# Shaping a minibinder against VapC

On the tRNA(fMet)-specific endonuclease VapC from the PVC group, several helices form a hydrophobic patch rimmed by polar and charged side chains. A 63-residue minibinder covers this surface, mainly with its second helix and the loop before it. All structures and effects on binding described here come from computation, not from experiment.

Target sequence: MQVMIDTNVLARFADQDSVQHGEAVDSLRQLQAAGHLPVFNPQIKREFLDVAERPKGTGPGRNGLGLSNQQTCELIAQFQDVFGYLADVPAVDEQFDRLHGKYGGGKSVHDLNIVASMLAHGVTSLLTFNDKHFRHLEAEGISVQTPQQYVAADQQTESGD

Starting binder: MSEIEEAFREVIEAFPGNKRQAIAFARILFTLEAFRIKNPEDAEKFREEIERLAKKAEKELER

Co-folded model of the target and the binder:
């Protein structure tokens, strides 16, 4: 089963200094061990590239990974090698227009496009640290989990003797 | 076996399923470690070693 991986999960996976790094790593590892395929789309790829090359540290605008362009190119190539890449198709725009008409826009319009991409590709599972931004979209037939929720649920299933 | 090779294999062994995916996953994690290395020559040597270890592990699966 394919699982859409939100940008914040990829970012914390790539940020060894994040307090959520371990949860991101463990959730991705367990998805693959269970035979699921982590996937991302062109929007998530571009959002990750933007975060990756932002400065890292404290202060305004220093919330990135501080990677060089060469390092970022190497990393995204490895992501595309190990995870699935769901290129945009006309159905994404069709789903986006429908979702935008139903839910409206504003700052949530980018979240609508992630769900539009999911629906167009038949992906029903989303892994994100920002689960509250997607709860209202579960009405469209998607399931939203955080890395921590996913790891906890899988451990209970794994120990069920 | 070097300390790097031991650590690389420990990541693979912590992955309970598909060993090819475990190797690819370990490769990403150690590429991230290479990015933390300040000296460019040392970082490049580390990356080359990780690629060598990934290829070695993949060949062991083909036997």
């Amino acid at each position: 089963m394919q699982v859409m991986i939100d940008t914040n999960v990829l970012a914390r996976f790539a940020d060894q200094d994040s307090v959520q790094h371990g949860e991101a790593v463990d959730s991705l590892r367990q998805l693959q061990a269970a035979g699921h395929l982590p996937v991302f789309n062109p929007q998530i790829k571009r959002e990750f590239l933007d975060v990756a090359e932002r400065p890292k540290g404290t202060g305004p605008g220093r919330n990135g990974l501080g990677l060089s362009n060469q390092q970022t190119c190497e990393l995204i190539a490895q992501f595309q090698d190990v995870f699935g890449y769901l290129a945009d198709v006309p159905a994404v725009d069709e789903q986006f227009d429908r979702l935008h008409g139903k839910y409206g826009g504003g700052k949530s319009v980018h979240d609508l496009n992630i769900v539009a991409s999911m629906l167009a590709h038949g992906v029903t599972s989303l892994l994100t640290f920002n689960d509250k931004h997607f709860r209202h979209l579960e009405a469209e037939g998607i399931s939203v989990q955080t890395p921590q929720q996913y790891v906890a649920a899988d451990q209970q299933t794994e120990s069920g003797d | 076996m070097s300390e790097i090779e031991e650590a690389f294999r420990e990541v693979i062994e912590a992955f309970p399923g598909n060993k090819r995916q475990a190797i690819a996953f370990a490769r990403i994690l150690f590429t991230l470690e290479a990015f933390r290395i300040k000296n460019p020559e040392d970082a490049e040597k580390f990356r080359e070693e990780i690629e060598r270890l990934a290829k070695k592990a993949e060949k062991e699966l083909e036997r």

At the start, binder Phe25, Ile28 and Leu29 gather around target Phe13, while binder Phe15 lies against target Arg29 and Gln32. At the rim, binder Arg27, Arg36 and Arg47 form salt bridges with target Asp81, Asp17 and Glu74, respectively. Each mutant of the binder is made from, and compared with, the best design so far, called the baseline.

## Along the second helix

Under p.Gln21Leu + p.Arg36Leu, the interface is predicted to become weaker. Binder Leu36 touches target Gln16 but cannot replace the arginine's salt bridge to Asp17, and binder Leu21 only grazes target Gln32 and Val82. The lost charge pair is a plausible cause, though the two mutations are not tested separately.

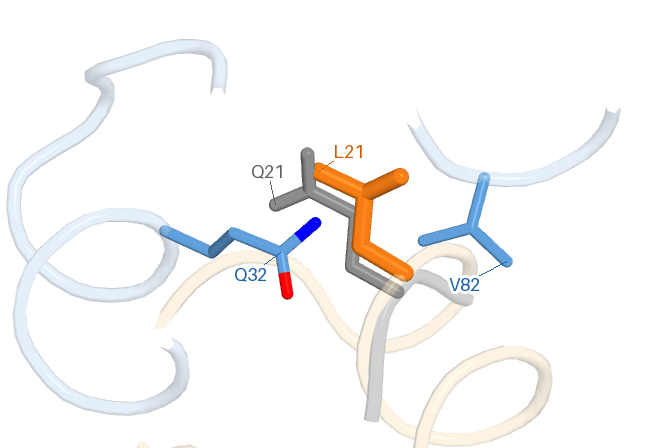
Close-up of p.Gln21Leu, with the old side chain in gray, the new one in orange, and target Gln32 and Val82 in blue. Each close-up shows one of several predicted models, with close polar atoms joined by dashes; the text goes by what most predictions agree on, which may be fewer bonds.

The modelled outcome of p.Ile28Met + p.Glu33Met is a complex of about the same stability, so the baseline stays. Binder Met28 keeps the isoleucine's partners and also reaches target Phe83, while binder Met33 gives up a hydrogen bond to target Gln16. Elsewhere, the backbone of binder Leu32 bonds to that glutamine, and binder Arg27 loses its salt bridge. Gains and losses may simply cancel.

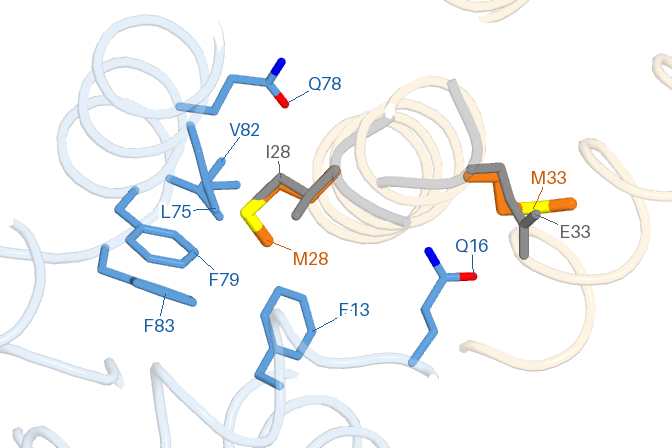
Mutations p.Ile28Met + p.Glu33Met, with target Phe13, Gln16, Phe79 and Phe83.

In the binder, p.Phe25Tyr + p.Leu32Ala + p.Phe46Met strengthens predicted binding, and this mutant becomes the baseline. Binder Tyr25 stays against target Phe13 and Leu28 but exchanges Val25 and Arg29 for Val82 and Phe83. In the binder's loop, Phe15 and Pro16 gain backbone hydrogen bonds to target Gln32. The smaller binder Ala32 lets go of target Leu75, and binder position 46 has no lasting contact before or after. This mutant alone cannot show which mutation helps.

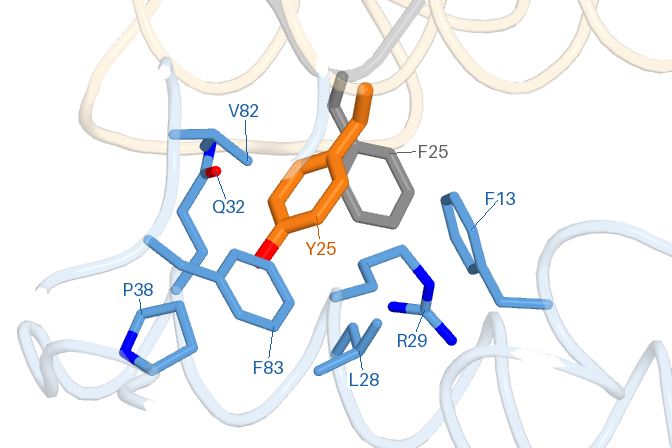
Mutation p.Phe25Tyr among target Phe13, Leu28, Gln32, Val82 and Phe83.

With p.Arg27Leu + p.Phe35Trp, the interface is expected to become far weaker. In the baseline, binder Arg27 pairs with target Asp81, and binder Phe35 rests against target Leu67, Gln71 and Glu74. The mutant cannot be placed reliably on the target, so its contacts are unknown. A lost charge and an oversized ring are only possible explanations.

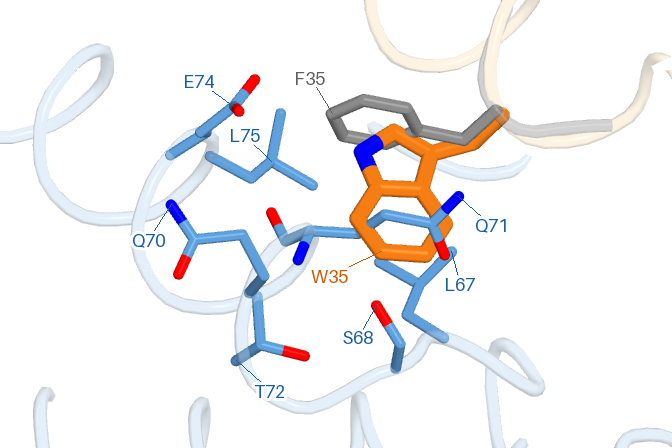
Mutation p.Phe35Trp laid onto the earlier design's pose, near target Leu67, Gln71, Glu74 and Leu75.

## The central patch and the neighboring loop

The computed outcome of p.Tyr25Phe is a strongly destabilized complex. The ring returns to target Val25 and Arg29, leaving Val82 and Phe83, and binder Phe15 and Pro16 lose their backbone bonds to target Gln32. This single reversion isolates the value of the tyrosine's hydroxyl. No hydrogen bond from that group to the target is seen, so it may act by positioning the ring and the loop.

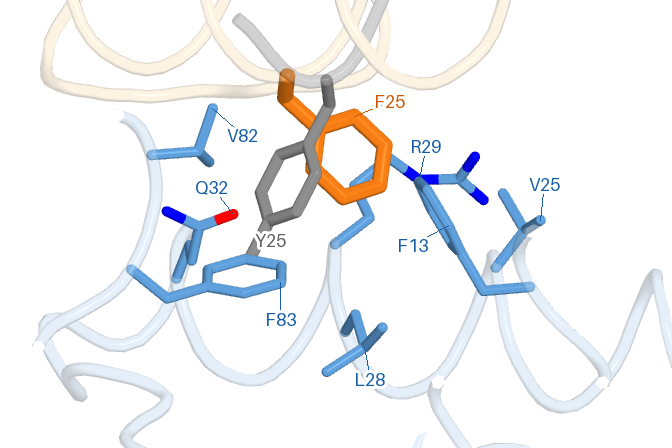
Mutation p.Tyr25Phe, with target Val25, Arg29, Gln32, Val82 and Phe83.

Introducing p.Gln21Ala + p.Tyr25Phe + p.Phe30Met weakens predicted binding. Binder Phe25 shifts as before, and the same loop bonds disappear. Binder Ala21 loses the glutamine's contacts with target Gln32 and Val82, while binder position 30 stays off the interface. A new salt bridge from binder Arg36 to target Asp15 may help explain why the loss is milder than with the reversion alone.

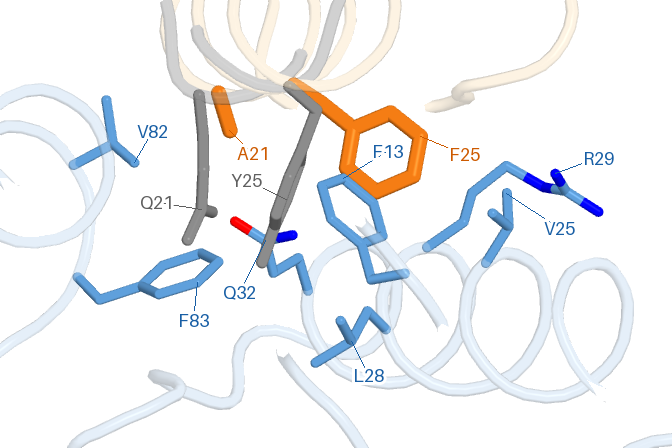
Mutations p.Gln21Ala + p.Tyr25Phe, with target Phe13, Leu28, Gln32 and Val82.

Under p.Pro16Thr + p.Gln21Arg, the modelled interface becomes stronger, and both mutations join the baseline. Binder Thr16 keeps the backbone bond to target Gln32 but sheds the proline's contacts with target Arg29 and Ala33. Binder Arg21 lies along target Gln32 and Val82, as the glutamine did. With no new partner appearing, the contacts do not explain the gain.

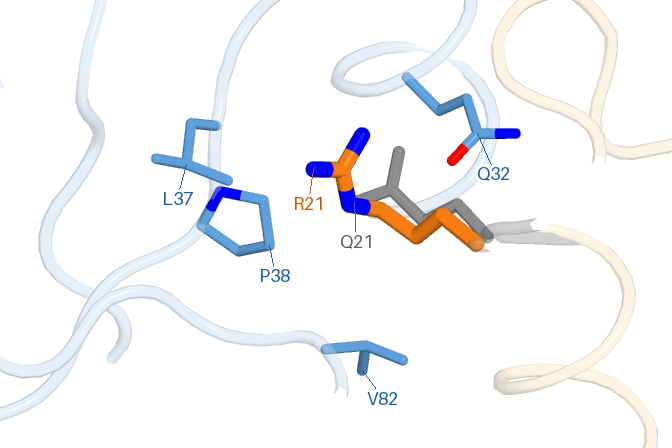
Mutation p.Gln21Arg beside target Gln32, Leu37, Pro38 and Val82.

The predicted outcome of p.Phe15Lys + p.Leu29Ile + p.Glu33Tyr is a much less stable complex. Binder Phe15 spans target Val25, Leu28, Arg29 and Gln32, whereas Lys15 finds no lasting partner. Binder Ile29 adds target Val25 and binder Tyr33 stays on target Gln16, but binder Thr16 and Thr31 lose their hydrogen bonds to the target. Putting a charge in place of a well-seated ring is probably a large part of the cost.

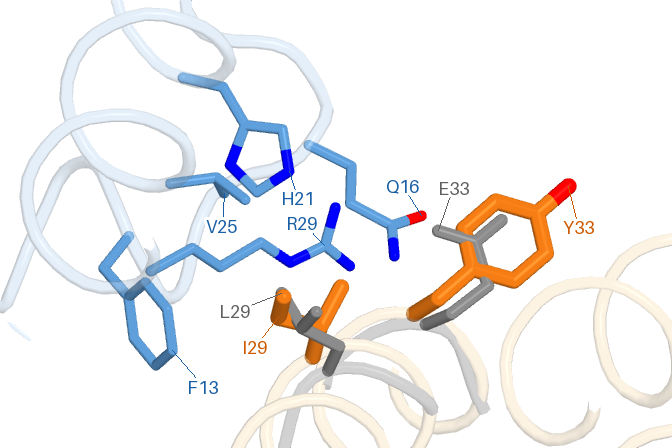
Mutations p.Leu29Ile + p.Glu33Tyr, with target Phe13, Gln16 and Val25.

In the binder, p.Ala14Arg + p.Thr16Pro + p.Ala24Ile weakens computed binding. Binder Arg14 only skims target Arg29, and binder Pro16 regains its earlier contacts. Binder Ile24 reaches target Asp81 as well as Val82, yet binder Phe15, Arg21 and Thr31 each lose some packing. Extra bulk at position 24 may hold the helix away from the target, though the other mutations could contribute.

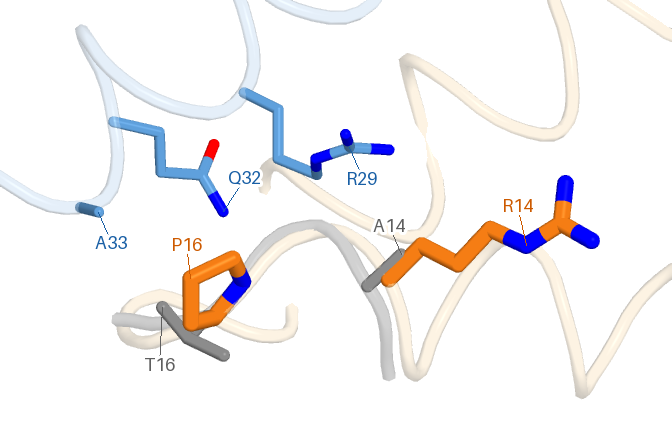
Mutations p.Ala14Arg + p.Thr16Pro near target Arg29, Gln32 and Ala33.

Under p.Ala24Gly, the interface is predicted to become stronger, giving a new baseline. Without its methyl group, binder position 24 hardly meets target Val82, and binder Ile28 now settles against that valine. Glycine usually costs a helix some stability, but here the space it frees may allow a closer fit.

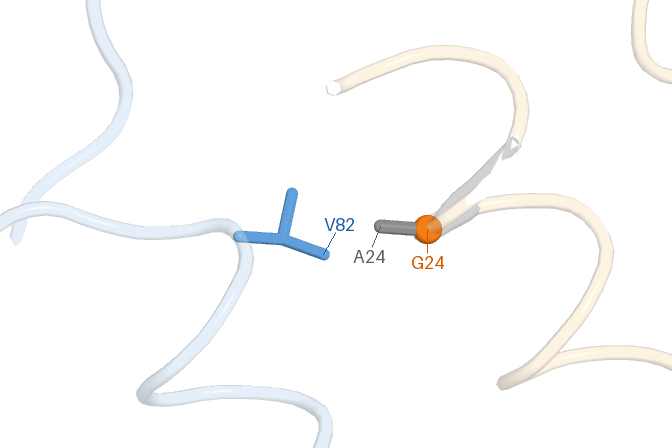
Mutation p.Ala24Gly opposite target Val82.

## The flanks of the patch

The modelled outcome of p.Phe30Leu + p.Ala32Leu is essentially unchanged stability, and neither mutation is kept. Binder Leu32 adds contact with target Leu75 and a backbone hydrogen bond to target Gln16, while binder Leu30 stays out of contact. Binder Glu33 and Phe35 lose touch with target Gln16 and Glu74, respectively, which may offset those gains.

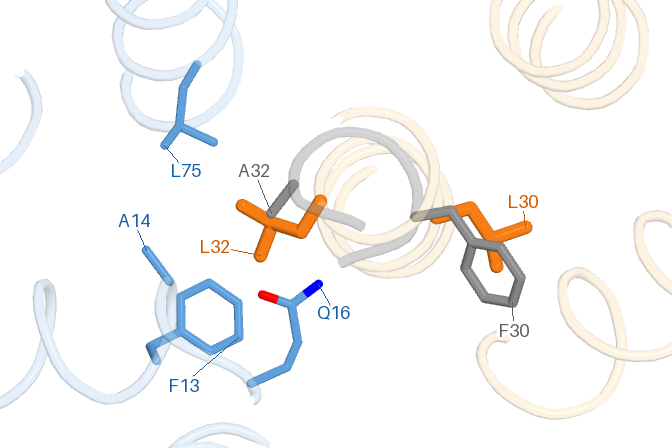
Mutations p.Phe30Leu + p.Ala32Leu, with target Phe13, Ala14, Gln16 and Leu75.

On its own, p.Phe15Leu weakens predicted binding. In the baseline, binder Phe15 touches target Phe13, Val25, Leu28, Arg29 and Gln32, and bonds to Gln32 through its backbone. Leucine retains only the contact with Arg29. Hydrophobic character alone seems insufficient here, and the broad aromatic ring is probably what bridges this stretch of the target.

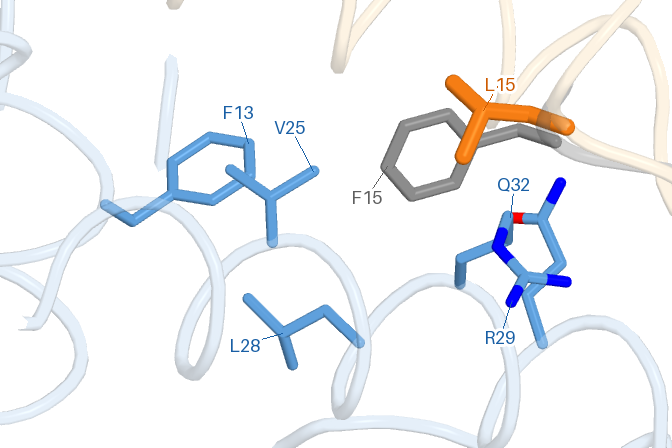
Mutation p.Phe15Leu among target Phe13, Val25, Leu28, Arg29 and Gln32.

## Around the polar rim

With p.Glu33Ile + p.Arg47Gly + p.Glu51Arg, the computed interface becomes far weaker. The binder sits differently: its residue 33 moves from target Gln16 to Gln78, and its Arg51 has no lasting partner. Binder Gly47 cannot form the salt bridge to target Glu74. That bridge may help orient the binder, but such a rearrangement prevents assigning the loss to one mutation.

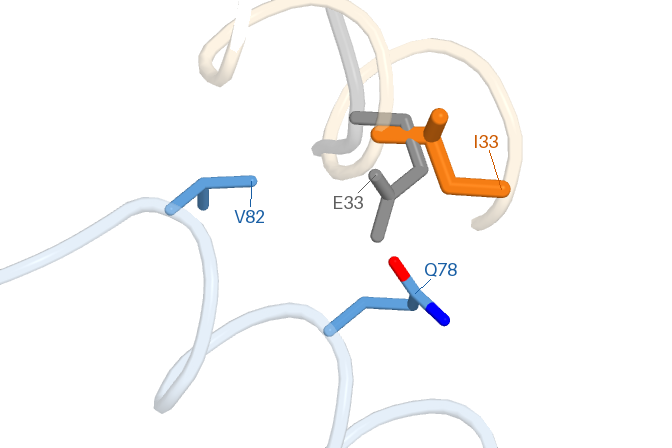
Mutation p.Glu33Ile near target Gln78 and Val82, with the old binder laid onto the new pose.

The expected outcome of p.Thr31Met + p.Ala32Trp + p.Glu51Asp is a destabilized complex. Binder Met31 touches target Glu74, Leu75 and Gln78 but forfeits the threonine's hydrogen bond to Gln78. Binder Trp32 spreads from target Ala14 to Asp15, Gln16, Leu65 and Leu67, while binder Asp51 loses a faint contact. Wider contact need not mean a better fit, and the lost bond or added bulk may outweigh it.

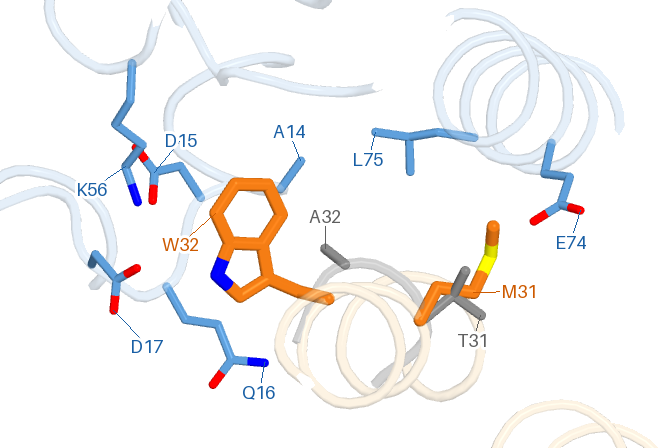
Mutations p.Thr31Met + p.Ala32Trp, with target Ala14, Asp15, Gln16, Glu74 and Leu75.

In the binder, p.Asn18Ala + p.Arg21Thr weakens modelled binding. Binder Ala18 preserves the hydrogen bond to target Gln32, which needs only its backbone. Binder Thr21 still touches that glutamine but no longer reaches target Val82, suggesting that side-chain length matters at position 21.

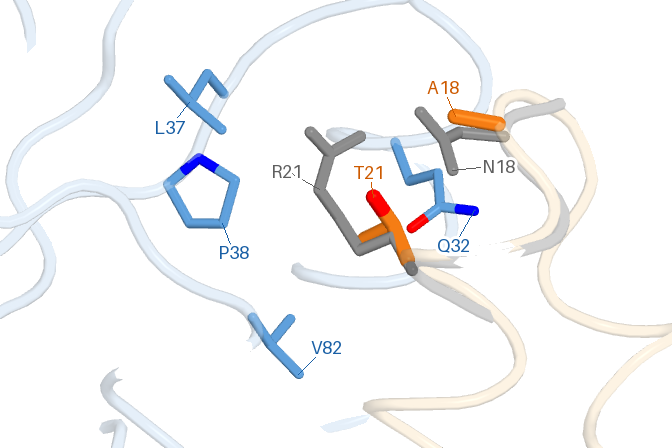
Mutations p.Asn18Ala + p.Arg21Thr beside target Gln32, Leu37, Pro38 and Val82.

Under p.Ala32Leu + p.Glu58Leu, the interface is predicted to become far weaker. The binder adopts another placement, moving its residue 32 from target Ala14 to the patch of Phe13, Gln78, Phe79, Val82 and Phe83. Binder position 58 has no lasting contact in either design. Since Leu32 was tolerated earlier, the distant mutation or the combination may be responsible, but the contacts do not show how.

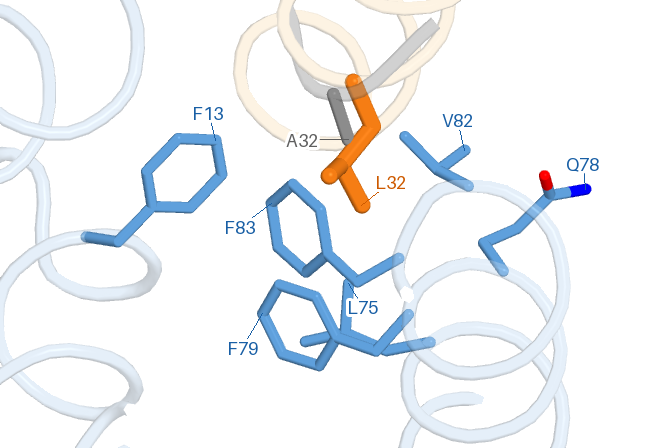
Mutation p.Ala32Leu near target Phe13, Phe79, Val82 and Phe83, with the old binder laid onto the new pose.

The computed outcome of p.Gly17Gln + p.Ala22His + p.Leu29Tyr is a greatly destabilized complex. Binder Gln17 gains a hydrogen bond to the backbone of target Ala33, binder His22 only brushes target Gln32, and binder Tyr29 stays on target Phe13. However, binder Phe15 loses target Val25 and its backbone bond to Gln32. Replacing the flexible glycine or enlarging nearby side chains may unsettle the loop.

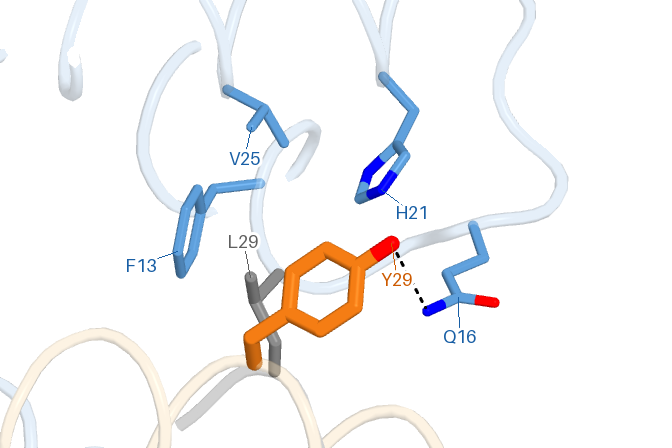
Mutation p.Leu29Tyr, with target Phe13, Gln16, His21 and Val25.

## The whole interface

The best design carries p.Pro16Thr + p.Gln21Arg + p.Ala24Gly + p.Phe25Tyr + p.Leu32Ala + p.Phe46Met. It is predicted to bind far better than the starting binder, and its interface is modelled with confidence.

Final binder: MSEIEEAFREVIEAFTGNKRRAIGYARILFTAEAFRIKNPEDAEKMREEIERLAKKAEKELER

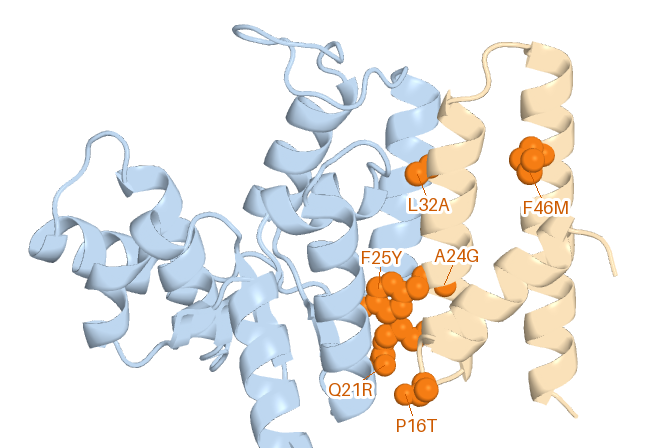
The final complex, with the target in pale blue, the binder in pale orange, and side chains that differ from the start as orange spheres.

Against this surface of VapC, the predictions favor two aromatic anchors near target Phe13 and Leu28: phenylalanine over leucine at binder position 15, and tyrosine over phenylalanine at 25. They also favor glycine over alanine at binder position 24, facing target Val82. These preferences are the best supported, since each rests on a single mutation. Binder Ile28 and Leu29 complete the hydrophobic center, and the backbone of binder residues 15, 16 and 18 holds target Gln32.

More tentatively, the predictions favor a long side chain such as arginine at binder position 21, a hydrogen-bonding threonine at 31 for target Gln78, and phenylalanine at 35. Binder position 32 accepts alanine, or leucine in some settings, and binder Arg36 and Arg47 complement target Asp17 and Glu74. The changes to avoid, by these predictions, are those that disturb the loop, remove these rim salt bridges or add much bulk at binder positions 24, 31, 32 or 35, even when new contacts appear.